Side-chain changes in an antibody Fv designed against a phage tail lysozyme domain-containing protein

The target is a phage tail lysozyme domain-containing protein from an Alphaproteobacteria bacterium.

Target sequence (residues cited without a prefix): MLPPYWHFEQHHIKAIVDTAYEESGFRPCVKSRDGSVGLWQWRGSRRVYLHWRANTPATTCVSAESQVRFMIDELLTRREASAFFAARDYHTARSIFVRGFEVRRADLIRRAGL

Starting Fv (heavy and light chains prefixed H: and L:, each numbered sequentially): VH: EVKLHQSGAELVNPGASVKISCKAPGYTFTDHYIEWVKQRPGHGLEWIGEIDIEDGNTNYNEKFKDKATFTADTSSNTAYMQLSSLTSDDSAVYYCAKGPHRYWGQGTTVTVSS VL: DIELTQSPSSMYASLGERVTITCKASQDVWYYFNWFQQKPGKSPKTLIYHASFLQDGVPSRFSGSGSGQDYSLIISSLEFEDMGIYYCLQHLDDDKTFGGGTKLELK

The two are predicted to dock like this:
């Protein structure tokens, strides 16, 4: 059963932050050639819902704060959420985060050793 | 209500090409994608791909990447799909959609004659 | 590819009956899930988007529920105009797929 509250340990935060660094160089307004935007490189339907949740025009960079909130909202809807928070070390947390969050990025998975 | 208007029915010869238009009556604030869907009896609905009208970025379903080509005219809010090297398998109704998949065009019937 | 198994493929129901149509995805699709109605000769009409949001102009007897891999469309009290074919769609990333459809007919 999931706990009534979620909190991040340092290895969870590091996994999330390192993924943002790998995806975007920690630049909230970056747009890649494939149309992916922001810290965790959303595109397609997920990009539309990022902007919708942030009440931000599709041509405008979503604030870093709103991107973090959206990332957390997505993480909490995943089936792997309990496994992510139960992970006891960085590598396990990073593996769960990357695979469930960035499925289309096979080169990122390979580079991260996952 | 958002309504998408598509070009009319096409009767074409095998091996020819056809170009279908889809006019959106203005952007959804958070979504600049136009998506394309194929429907024929016995094969259900198939997502062909999408185009971002503002910057021309495209994503194709791998099955259709050598069949369909998307373009757009940002000033008129019009997306185009060209289907090439037509065969009888390309006879179908083609829809555009937006939102994602919240608003649909009326459909364009393509009939490939022998 | 994410496959959708939509059930049932067809059904008969009486006016006023509660109707449930289900769709199961082969993997978690994070609420990126829509339901459509299509009548003969017409384009699809969106009923539900993002798993549970009612599209503007759709009667409140329609509702959607579900999470993860399992989603449902519910018609609380069937009306004559509800006859047609119903489809589900998952649209998580570029791997977008439709269910096979459910033909709903009056008993």
């Amino acid at each position: 059963m999931l706990p009534p509250y979620w909190h991040f340990e340092q290895h969870h935060i590091k996994a999330i932050v390192d993924t943002a660094y790998e995806e975007s160089g920690f630049r909230p307004c970056v747009k890649s050639r494939d149309g992916s935007v922001g810290l965790w490189q959303w595109r397609g339907s997920r990009r539309v819902y990022l902007h919708w949740r942030a009440n931000t025009p599709a041509t405008t960079c979503v604030s870093a704060e709103s991107q973090v909130r959206f990332m957390i909202d997505e993480l909490l809807t995943r089936r792997e959420a309990s496994a992510f928070f139960a992970a006891r070390d960085y590598h396990t947390a990073r593996s769960i985060f990357v695979r469930g969050f960035e499925v289309r990025r096979a080169d990122l998975i390979r580079r991260a050793g996952l | 209500e958002v309504k998408l208007h598509q070009s009319g029915a096409e009767l074409v010869n095998p091996g020819a090409s056809v170009k279908i238009s889809c006019k959106a009556p203005g952007y959804t604030f958070t979504d600049h994608y136009i998506e394309w869907v194929k429907q024929r009896p016995g094969h259900g609905l198939e997502w062909i791909g999408e185009i971002d009208i503002e910057d021309g970025n495209t994503n194709y379903n791998e099955k259709f990447k050598d069949k369909a080509t998307f373009t757009a005219d940002t000033s008129s809010n019009t997306a185009y799909m060209q289907l090439s090297s037509l065969t009888s398998d390309d006879s179908a109704v083609y829809y555009c959609a937006k939102g994602p998949h919240r608003y649909w065009g009326q459909g364009t019937t393509v009939t490939v004659s022998s | 590819d994410i496959e959708l198994t939509q059930s049932p493929s067809s059904m008969y129901a009486s006016l006023g009956e509660r109707v449930t149509i289900t769709c199961k995805a082969s993997q978690d699709v994070w609420y990126y899930f829509n339901w459509f109605q299509q009548k003969p000769g017409k384009s699809p009409k969106t009923l539900i988007y993002h798993a549970s949001f009612l599209q503007d102009g759709v009667p409140s007897r329609f509702s959607g529920s579900g999470s993860g891999q399992d989603y449902s469309l519910i018609i609380s009290s069937l009306e004559f105009e509800d006859m047609g074919i119903y489809y589900c769609l998952q649209h998580l990333d570029d791997d977008k797929t439709f269910g096979g459809g459910t033909k709903l007919e009056l008993k």

All structures and binding changes described here are predictions of a computational model, not experimental observations.

Round 1. The change H:N59I replaces a CDR-H2 asparagine that hydrogen-bonds to Arg43. Compared with the parent sequence (the best design so far, here the starting Fv), the variant shows essentially no change in predicted affinity and is not kept. Isoleucine only grazes Arg43, and the bond from L:Tyr32 to Glu74 also disappears, so neither hydrogen bond appears decisive.

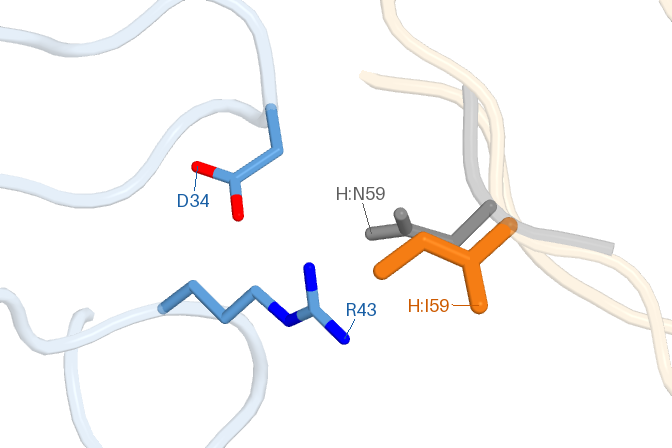
H:N59I is shown beside Asp34 and Arg43, with the old side chain gray, the new one orange and target residues blue. Each close-up shows one of several predicted models, with close polar atoms joined by dashes; the discussion ignores those that don't recur across predictions.

Round 2. H:Y33T replaces a tyrosine that bonds to the Gly44 backbone and lies against Arg47 and Val48, while L:D93Q alters a contact with Arg104. The predicted consequence for complex formation is a loss. The variant cannot be placed reliably, but threonine is probably too short to cover the surface that the ring does, and the lost charge near Arg104 may also matter.

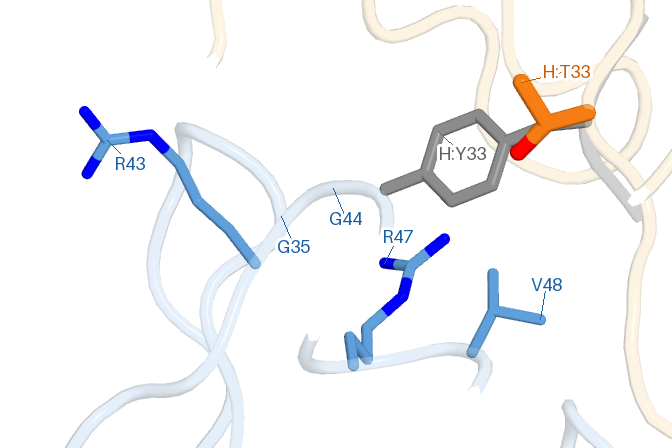
H:Y33T is shown with Gly44, Arg47 and Val48 of the target.

Round 3. H:T30A shortens a residue resting on His51 and Trp52, and L:H91D replaces a histidine that bonds to Ser45 through both backbone and side chain. The variant is predicted to engage the target about as strongly as the parent sequence, which is retained. Alanine keeps the same neighbors, aspartate keeps a side-chain bond to Ser45, and L:Tyr49 now meets the target's Tyr49. The smaller residues seem to preserve what matters at both sites.

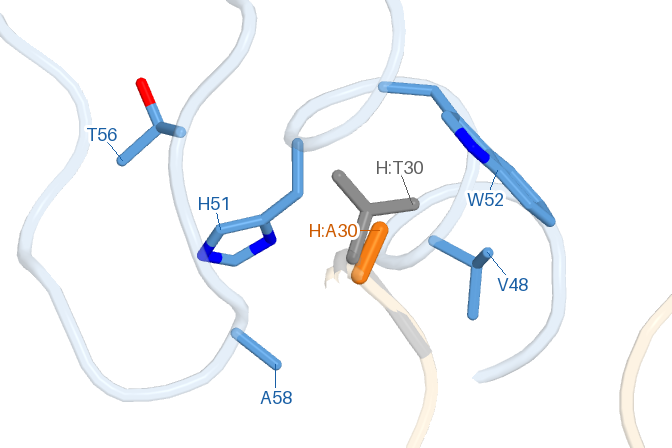
H:T30A appears near Val48, His51 and Trp52.

Round 4. H:D31N neutralizes a residue lying against Val48, while H:N57D charges one that bonds to the Arg33 backbone and touches Asp34. Relative to the parent sequence, this binder shows a large loss of computed affinity. Its new contacts are uncertain. Repulsion between H:Asp57 and Asp34 is plausible, although it cannot be separated from the effect of H:D31N.

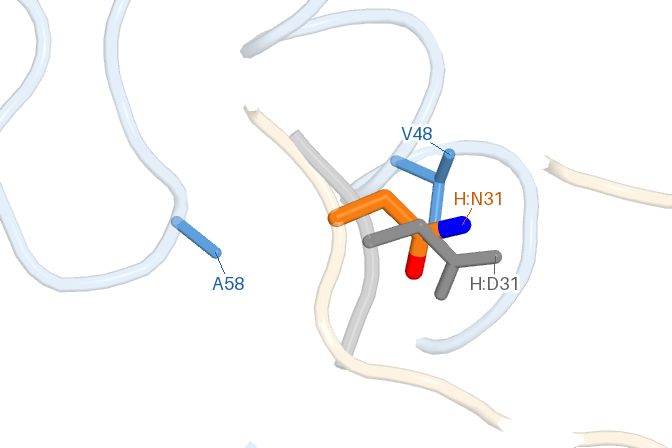
H:D31N is drawn with Val48 and Ala58.

Round 5. H:F29S removes a ring that lies along Asn55, Thr56 and Pro57, at a position whose backbone bonds to that of Ala58. The modelled effect on complex formation is negligible, and the parent sequence stands. Serine gives up the packing but keeps the backbone bond, which suggests that the ring is dispensable. Elsewhere, L:Asp28 is no longer close to the like charge of Glu80.

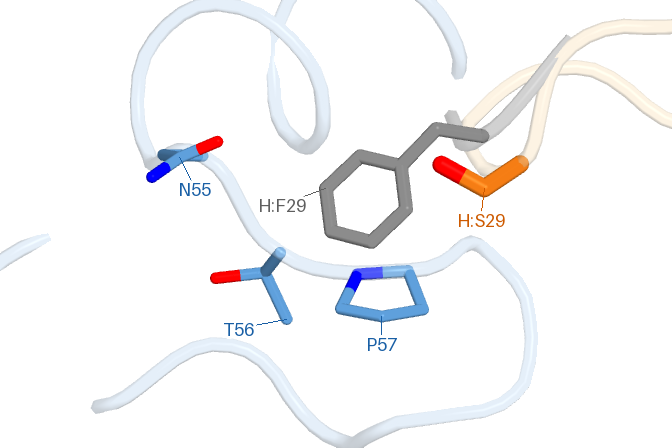
H:F29S is shown alongside Asn55, Thr56 and Pro57.

Round 6. L:D28V replaces a CDR-L1 aspartate that rests against Arg79 and bonds to its backbone, close to the acidic Glu80. The variant is predicted to engage the target far less strongly than the parent sequence. No dependable structure emerges, but valine has no side-chain group for hydrogen bonding, and this loss, or a disturbance of the loop, probably outweighs any relief of repulsion.

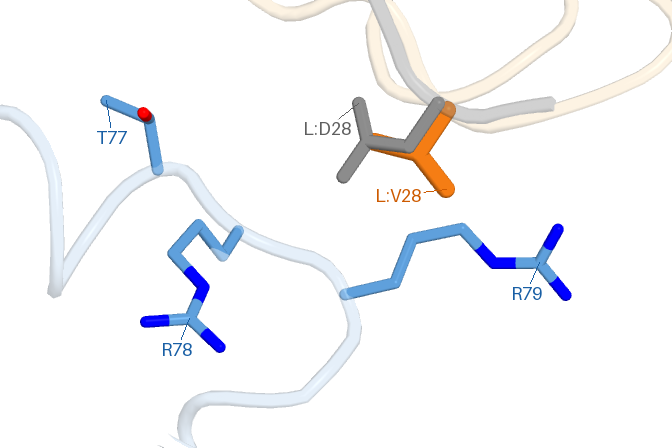
L:D28V is overlaid on the parent's pose beside Thr77, Arg78 and Arg79.

Round 7. L:W30F shrinks a ring set among Arg46, Glu74, Arg78, Gly100 and Phe101, and L:H91Y enlarges a partner of Ser45. Against the parent sequence, the binder carrying both shows a large drop in predicted affinity. Its position on the target is unresolved. Phenylalanine may underfill the broad tryptophan site, tyrosine may crowd Ser45, or both.

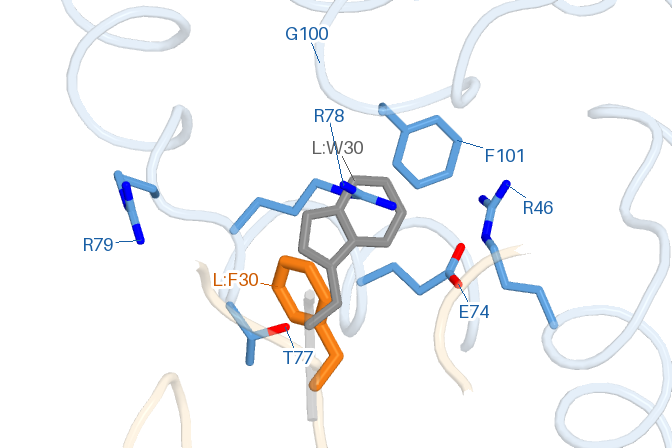
L:W30F is seen among Arg46, Glu74, Arg78, Gly100 and Phe101.

Round 8. H:T30L enlarges the residue against His51 and Trp52, while H:P100M replaces a CDR-H3 proline seated on Ser45, Val48 and Tyr49. For complex formation, the computed result is a loss. The new contacts cannot be assigned with confidence. Longer side chains may fit poorly against this helix, and removing proline may loosen the loop.

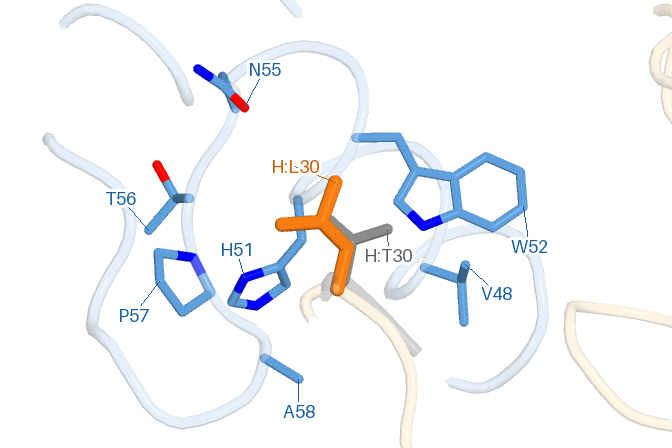
H:T30L is shown with His51, Trp52 and nearby target residues.

Round 9. H:D55T removes the carboxylate that forms a salt bridge with Lys31, and L:L92P replaces a leucine lying against Arg46. This variant is expected to engage the target much more weakly than the parent sequence. Although it yields no trustworthy geometry, threonine cannot keep the ion pair, and proline could distort CDR-L3 next to its Ser45 contact.

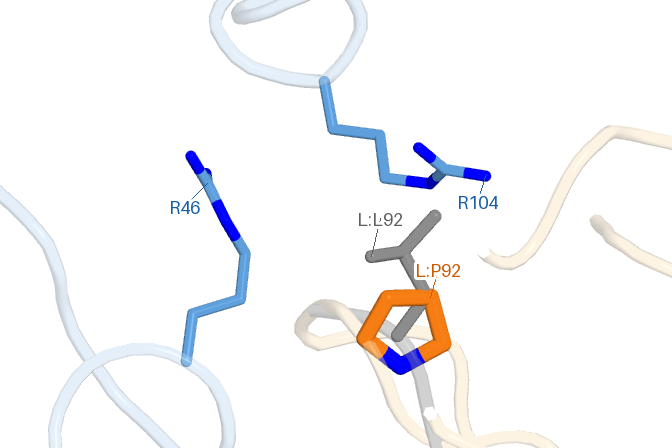
L:L92P is drawn with Arg46 and Arg104.

Round 10. H:T30S and H:P100S put serine in place of the threonine on His51 and Trp52 and the proline on Ser45, Val48 and Tyr49. The binder shows a loss of predicted affinity relative to the parent sequence. The Fv shifts, so that H:Ser30 meets Glu22 and Glu23 and H:Ser100 bonds to the Gly25 backbone, while H:Tyr33 leaves Val48 and L:Trp30 leaves Gly100 and Phe101. Since alanine is tolerated at H:30 in round 3, the lost proline is the likelier cause, though it is not isolated.

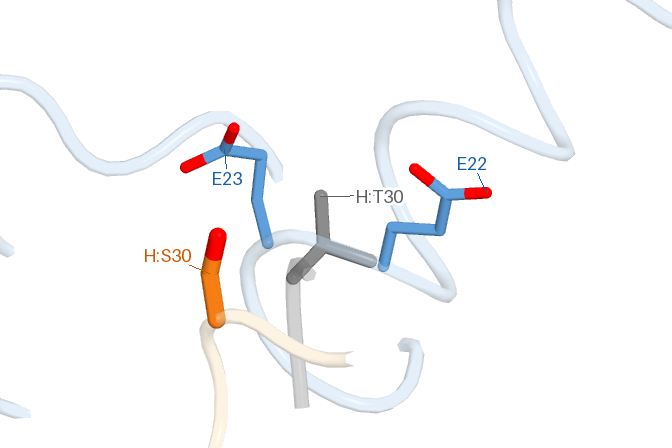
H:T30S is shown near Glu22 and Glu23, with the parent overlaid on the variant's pose.

Round 11. L:H91G removes a side chain bonded to Ser45, and L:D93W puts a bulky ring where aspartate touches Arg104. The predicted consequence for complex formation is a large loss. With no reliable placement, the reason is conjectural: glycine may leave CDR-L3 too flexible, while tryptophan may suit the arginine less well than a small acid does.

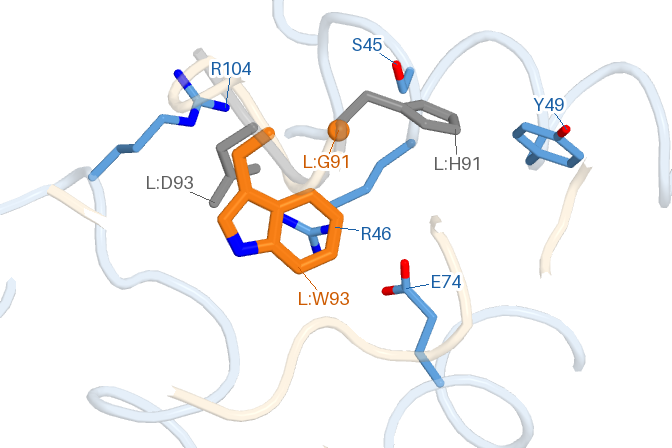
L:D93W and L:H91G are overlaid on the parent's pose near Ser45, Arg46 and Arg104.

Round 12. H:F29V replaces the ring along Asn55, Thr56 and Pro57, and H:D31N again neutralizes the residue on Val48. The variant is modelled as engaging the target far less strongly than the parent sequence. Its contacts remain undetermined. Suspicion falls on H:D31N, which is shared with the large loss in round 4, although a contact with Val48 does not explain a need for charge.

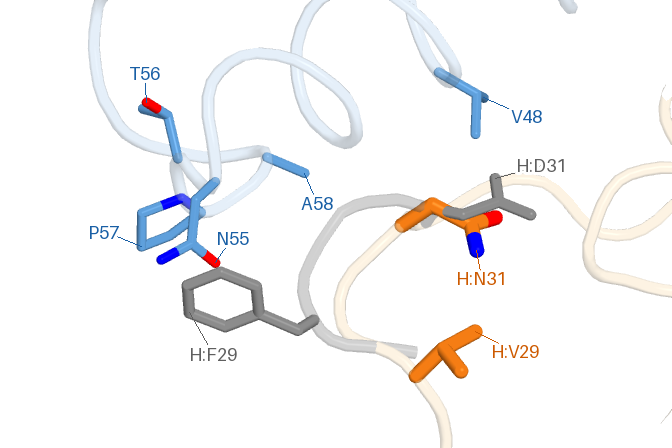
H:F29V and H:D31N are overlaid on the parent's pose near Val48 and Asn55 to Ala58.

Round 13. H:F29N substitutes an amide for the same ring on Asn55 to Pro57, and L:Y31R replaces a tyrosine resting on Thr77. In comparison to the parent sequence, the binder shows a large gain in predicted affinity, and both changes are carried forward. H:Asn29 keeps Pro57 and the Ala58 backbone bond, L:Arg31 still touches Thr77, and L:Asp28 loses its packing against Arg79 and its proximity to Glu80. Arginine may complement the acidic Glu74 and Glu80, but no new salt bridge appears and neither change can be credited alone. Separation from Glu80 seems insufficient, as it also occurs in round 5.

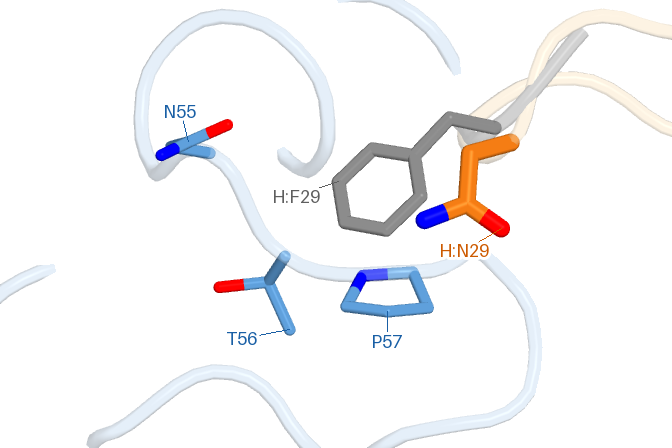
H:F29N is shown beside Asn55, Thr56 and Pro57.

Round 14. H:H32N replaces a CDR-H1 histidine that touches Ala58. The computed effect on complex formation is a gain, and this variant becomes the parent sequence. Asparagine touches the same alanine, so the contacts do not explain the improvement. A smaller polar group may simply sit more easily against this target loop.

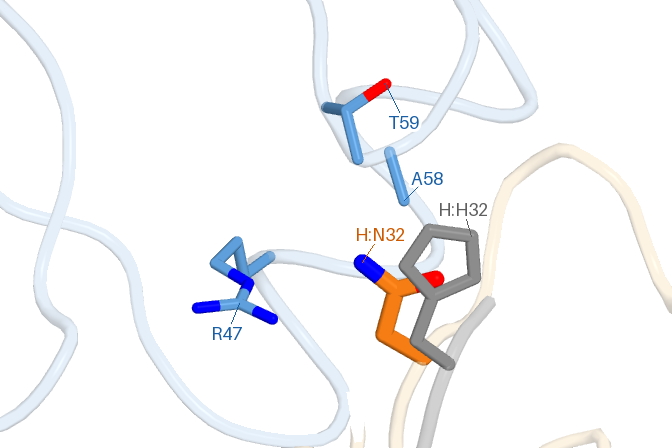
H:H32N appears with Arg47, Ala58 and Thr59.

Round 15. H:G99F adds a ring where glycine just brushes Val48, and L:K96L replaces a lysine hydrogen-bonded to Ser45. The variant is predicted to engage the target far less strongly than the parent sequence. Phenylalanine reaches Ser45 and Val48, but leucine makes no lasting contact. H:Pro100 also leaves Ser45, H:Tyr33 loses a bond to Arg47, and H:Asp52 loses its salt bridge to Lys31. The added packing apparently fails to repay the lost polar contacts.

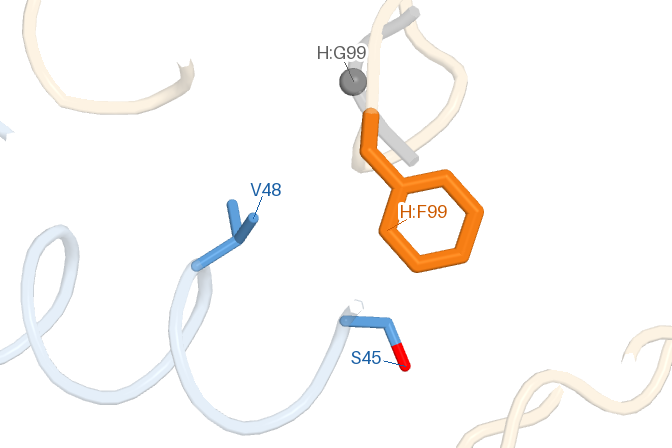
H:G99F is drawn with Ser45 and Val48.

Round 16. H:D31E lengthens the acid on Val48, while H:Y33H replaces the tyrosine that bonds to Gly44 and Arg47 and covers Val48. Compared with the parent sequence, the binder shows a large loss of modelled affinity. Glutamate still meets Val48, but histidine scarcely reaches Arg47 or Val48, and the bridge from H:Asp52 to Lys31 is lost. Together with round 2, this suggests a need for tyrosine's reach, though neither round tests it alone.

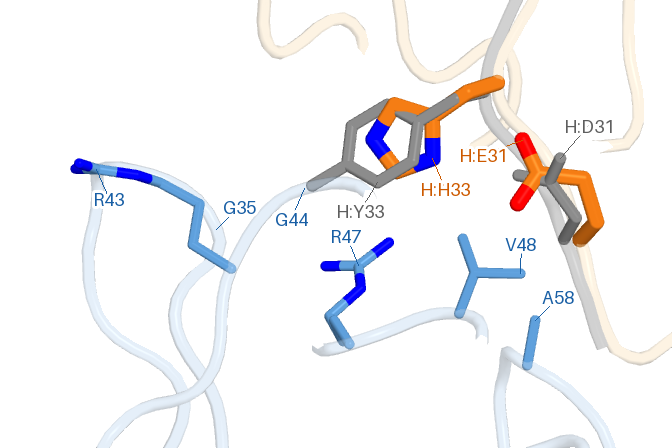
H:Y33H and H:D31E are shown with Gly44, Arg47, Val48 and Ala58.

Round 17. L:F53Y adds a hydroxyl to the ring on Trp52, and L:H91D replaces the histidine that bonds to Ser45 and now also touches Tyr49. The predicted consequence for complex formation is a gain, and both changes enter the parent sequence. Tyrosine stays on Trp52 and aspartate bonds to Ser45. H:His101 gains contact with Trp52 and L:Leu92 with Arg104, while L:Tyr32 leaves Ser45. This resettling may underlie the gain. L:H91D brings no evident benefit in round 3, which points toward L:F53Y, but both the parent and the accompanying change differ there.

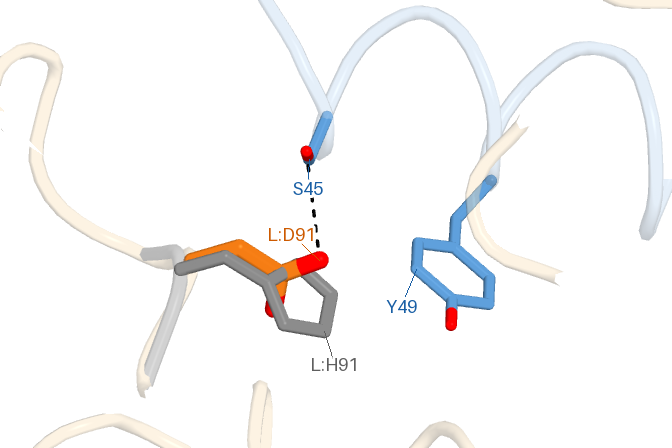
L:H91D is shown with the target's Ser45 and Tyr49.

Round 18. L:L92Q replaces the leucine lying against Arg46 and Arg104, and L:K96S shortens the lysine bonded to Ser45. The variant is expected to engage the target much less strongly than the parent sequence. Glutamine only skims the arginines, serine has no stable contact, and L:Tyr49 parts from the target's Tyr49. Leucine probably suits the aliphatic stems of the arginines better, and serine seems too short to reach Ser45.

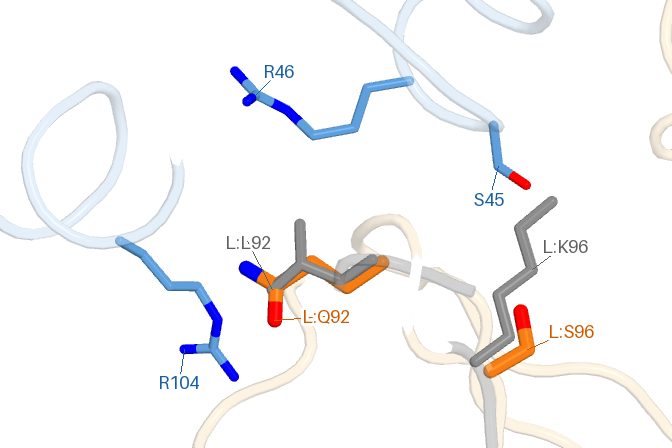
L:L92Q and L:K96S are drawn with Ser45, Arg46 and Arg104.

The best design is that of round 17, which carries H:F29N, H:H32N, L:Y31R, L:F53Y and L:H91D. It is predicted to bind far more strongly than the starting Fv, and its interface is modelled with confidence.

Final sequence: VH: EVKLHQSGAELVNPGASVKISCKAPGYTNTDNYIEWVKQRPGHGLEWIGEIDIEDGNTNYNEKFKDKATFTADTSSNTAYMQLSSLTSDDSAVYYCAKGPHRYWGQGTTVTVSS VL: DIELTQSPSSMYASLGERVTITCKASQDVWRYFNWFQQKPGKSPKTLIYHASYLQDGVPSRFSGSGSGQDYSLIISSLEFEDMGIYYCLQDLDDDKTFGGGTKLELK

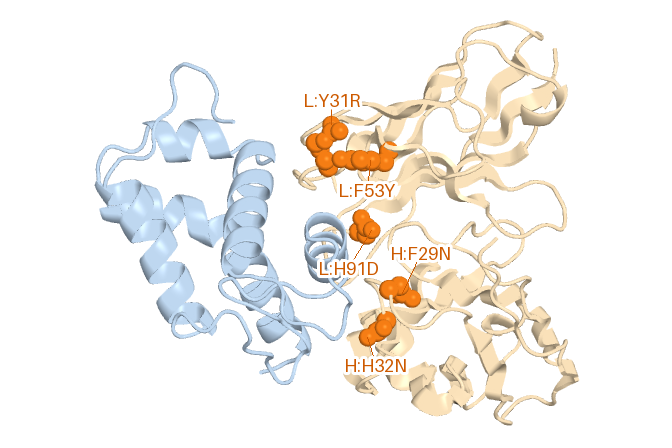
The final complex is shown with the target pale blue, the binder pale orange and the side chains that differ from the start as orange spheres.

The predictions favor a binder that fits closely along the target helix from Ser45 to Arg53. They support a tyrosine at H:33 over Gly44, Arg47 and Val48, a compact proline at H:100 against Val48 and Tyr49, and an aromatic ring at L:53 on Trp52. Ser45 is best served by hydrogen-bonding partners, namely aspartate or histidine at L:91 and lysine at L:96. Nearby, the large ring of L:Trp30 spans Glu74, Arg78 and Gly100, and the nonpolar L:Leu92 lies against Arg46 and Arg104.

Around this core the target is largely basic, and the favored design meets it with acids. H:Asp52 pairs with Arg47, H:Asp55 with Lys31, L:Asp70 with Arg79, L:Asp94 with Arg43 and L:Asp95 with Arg111, while L:Asp28 bonds to the Arg79 backbone. Near Ala58, the predictions prefer asparagine to histidine at H:32, and they favor asparagine at H:29 in combination with arginine at L:31, which lies on Thr77. H:59 tolerates isoleucine, and H:30 appears to tolerate alanine.

The predictions disfavor valine at L:28, smaller residues at H:33 or L:30, and replacement of H:Asp31, H:Asp55, H:Pro100, L:Leu92, L:Asp93 or L:Lys96. They also argue against added bulk at H:99, tyrosine or glycine at L:91, and an acid at H:57 facing Asp34. Except for L:28, these cautions rest on paired changes, so the part played by each position remains an inference.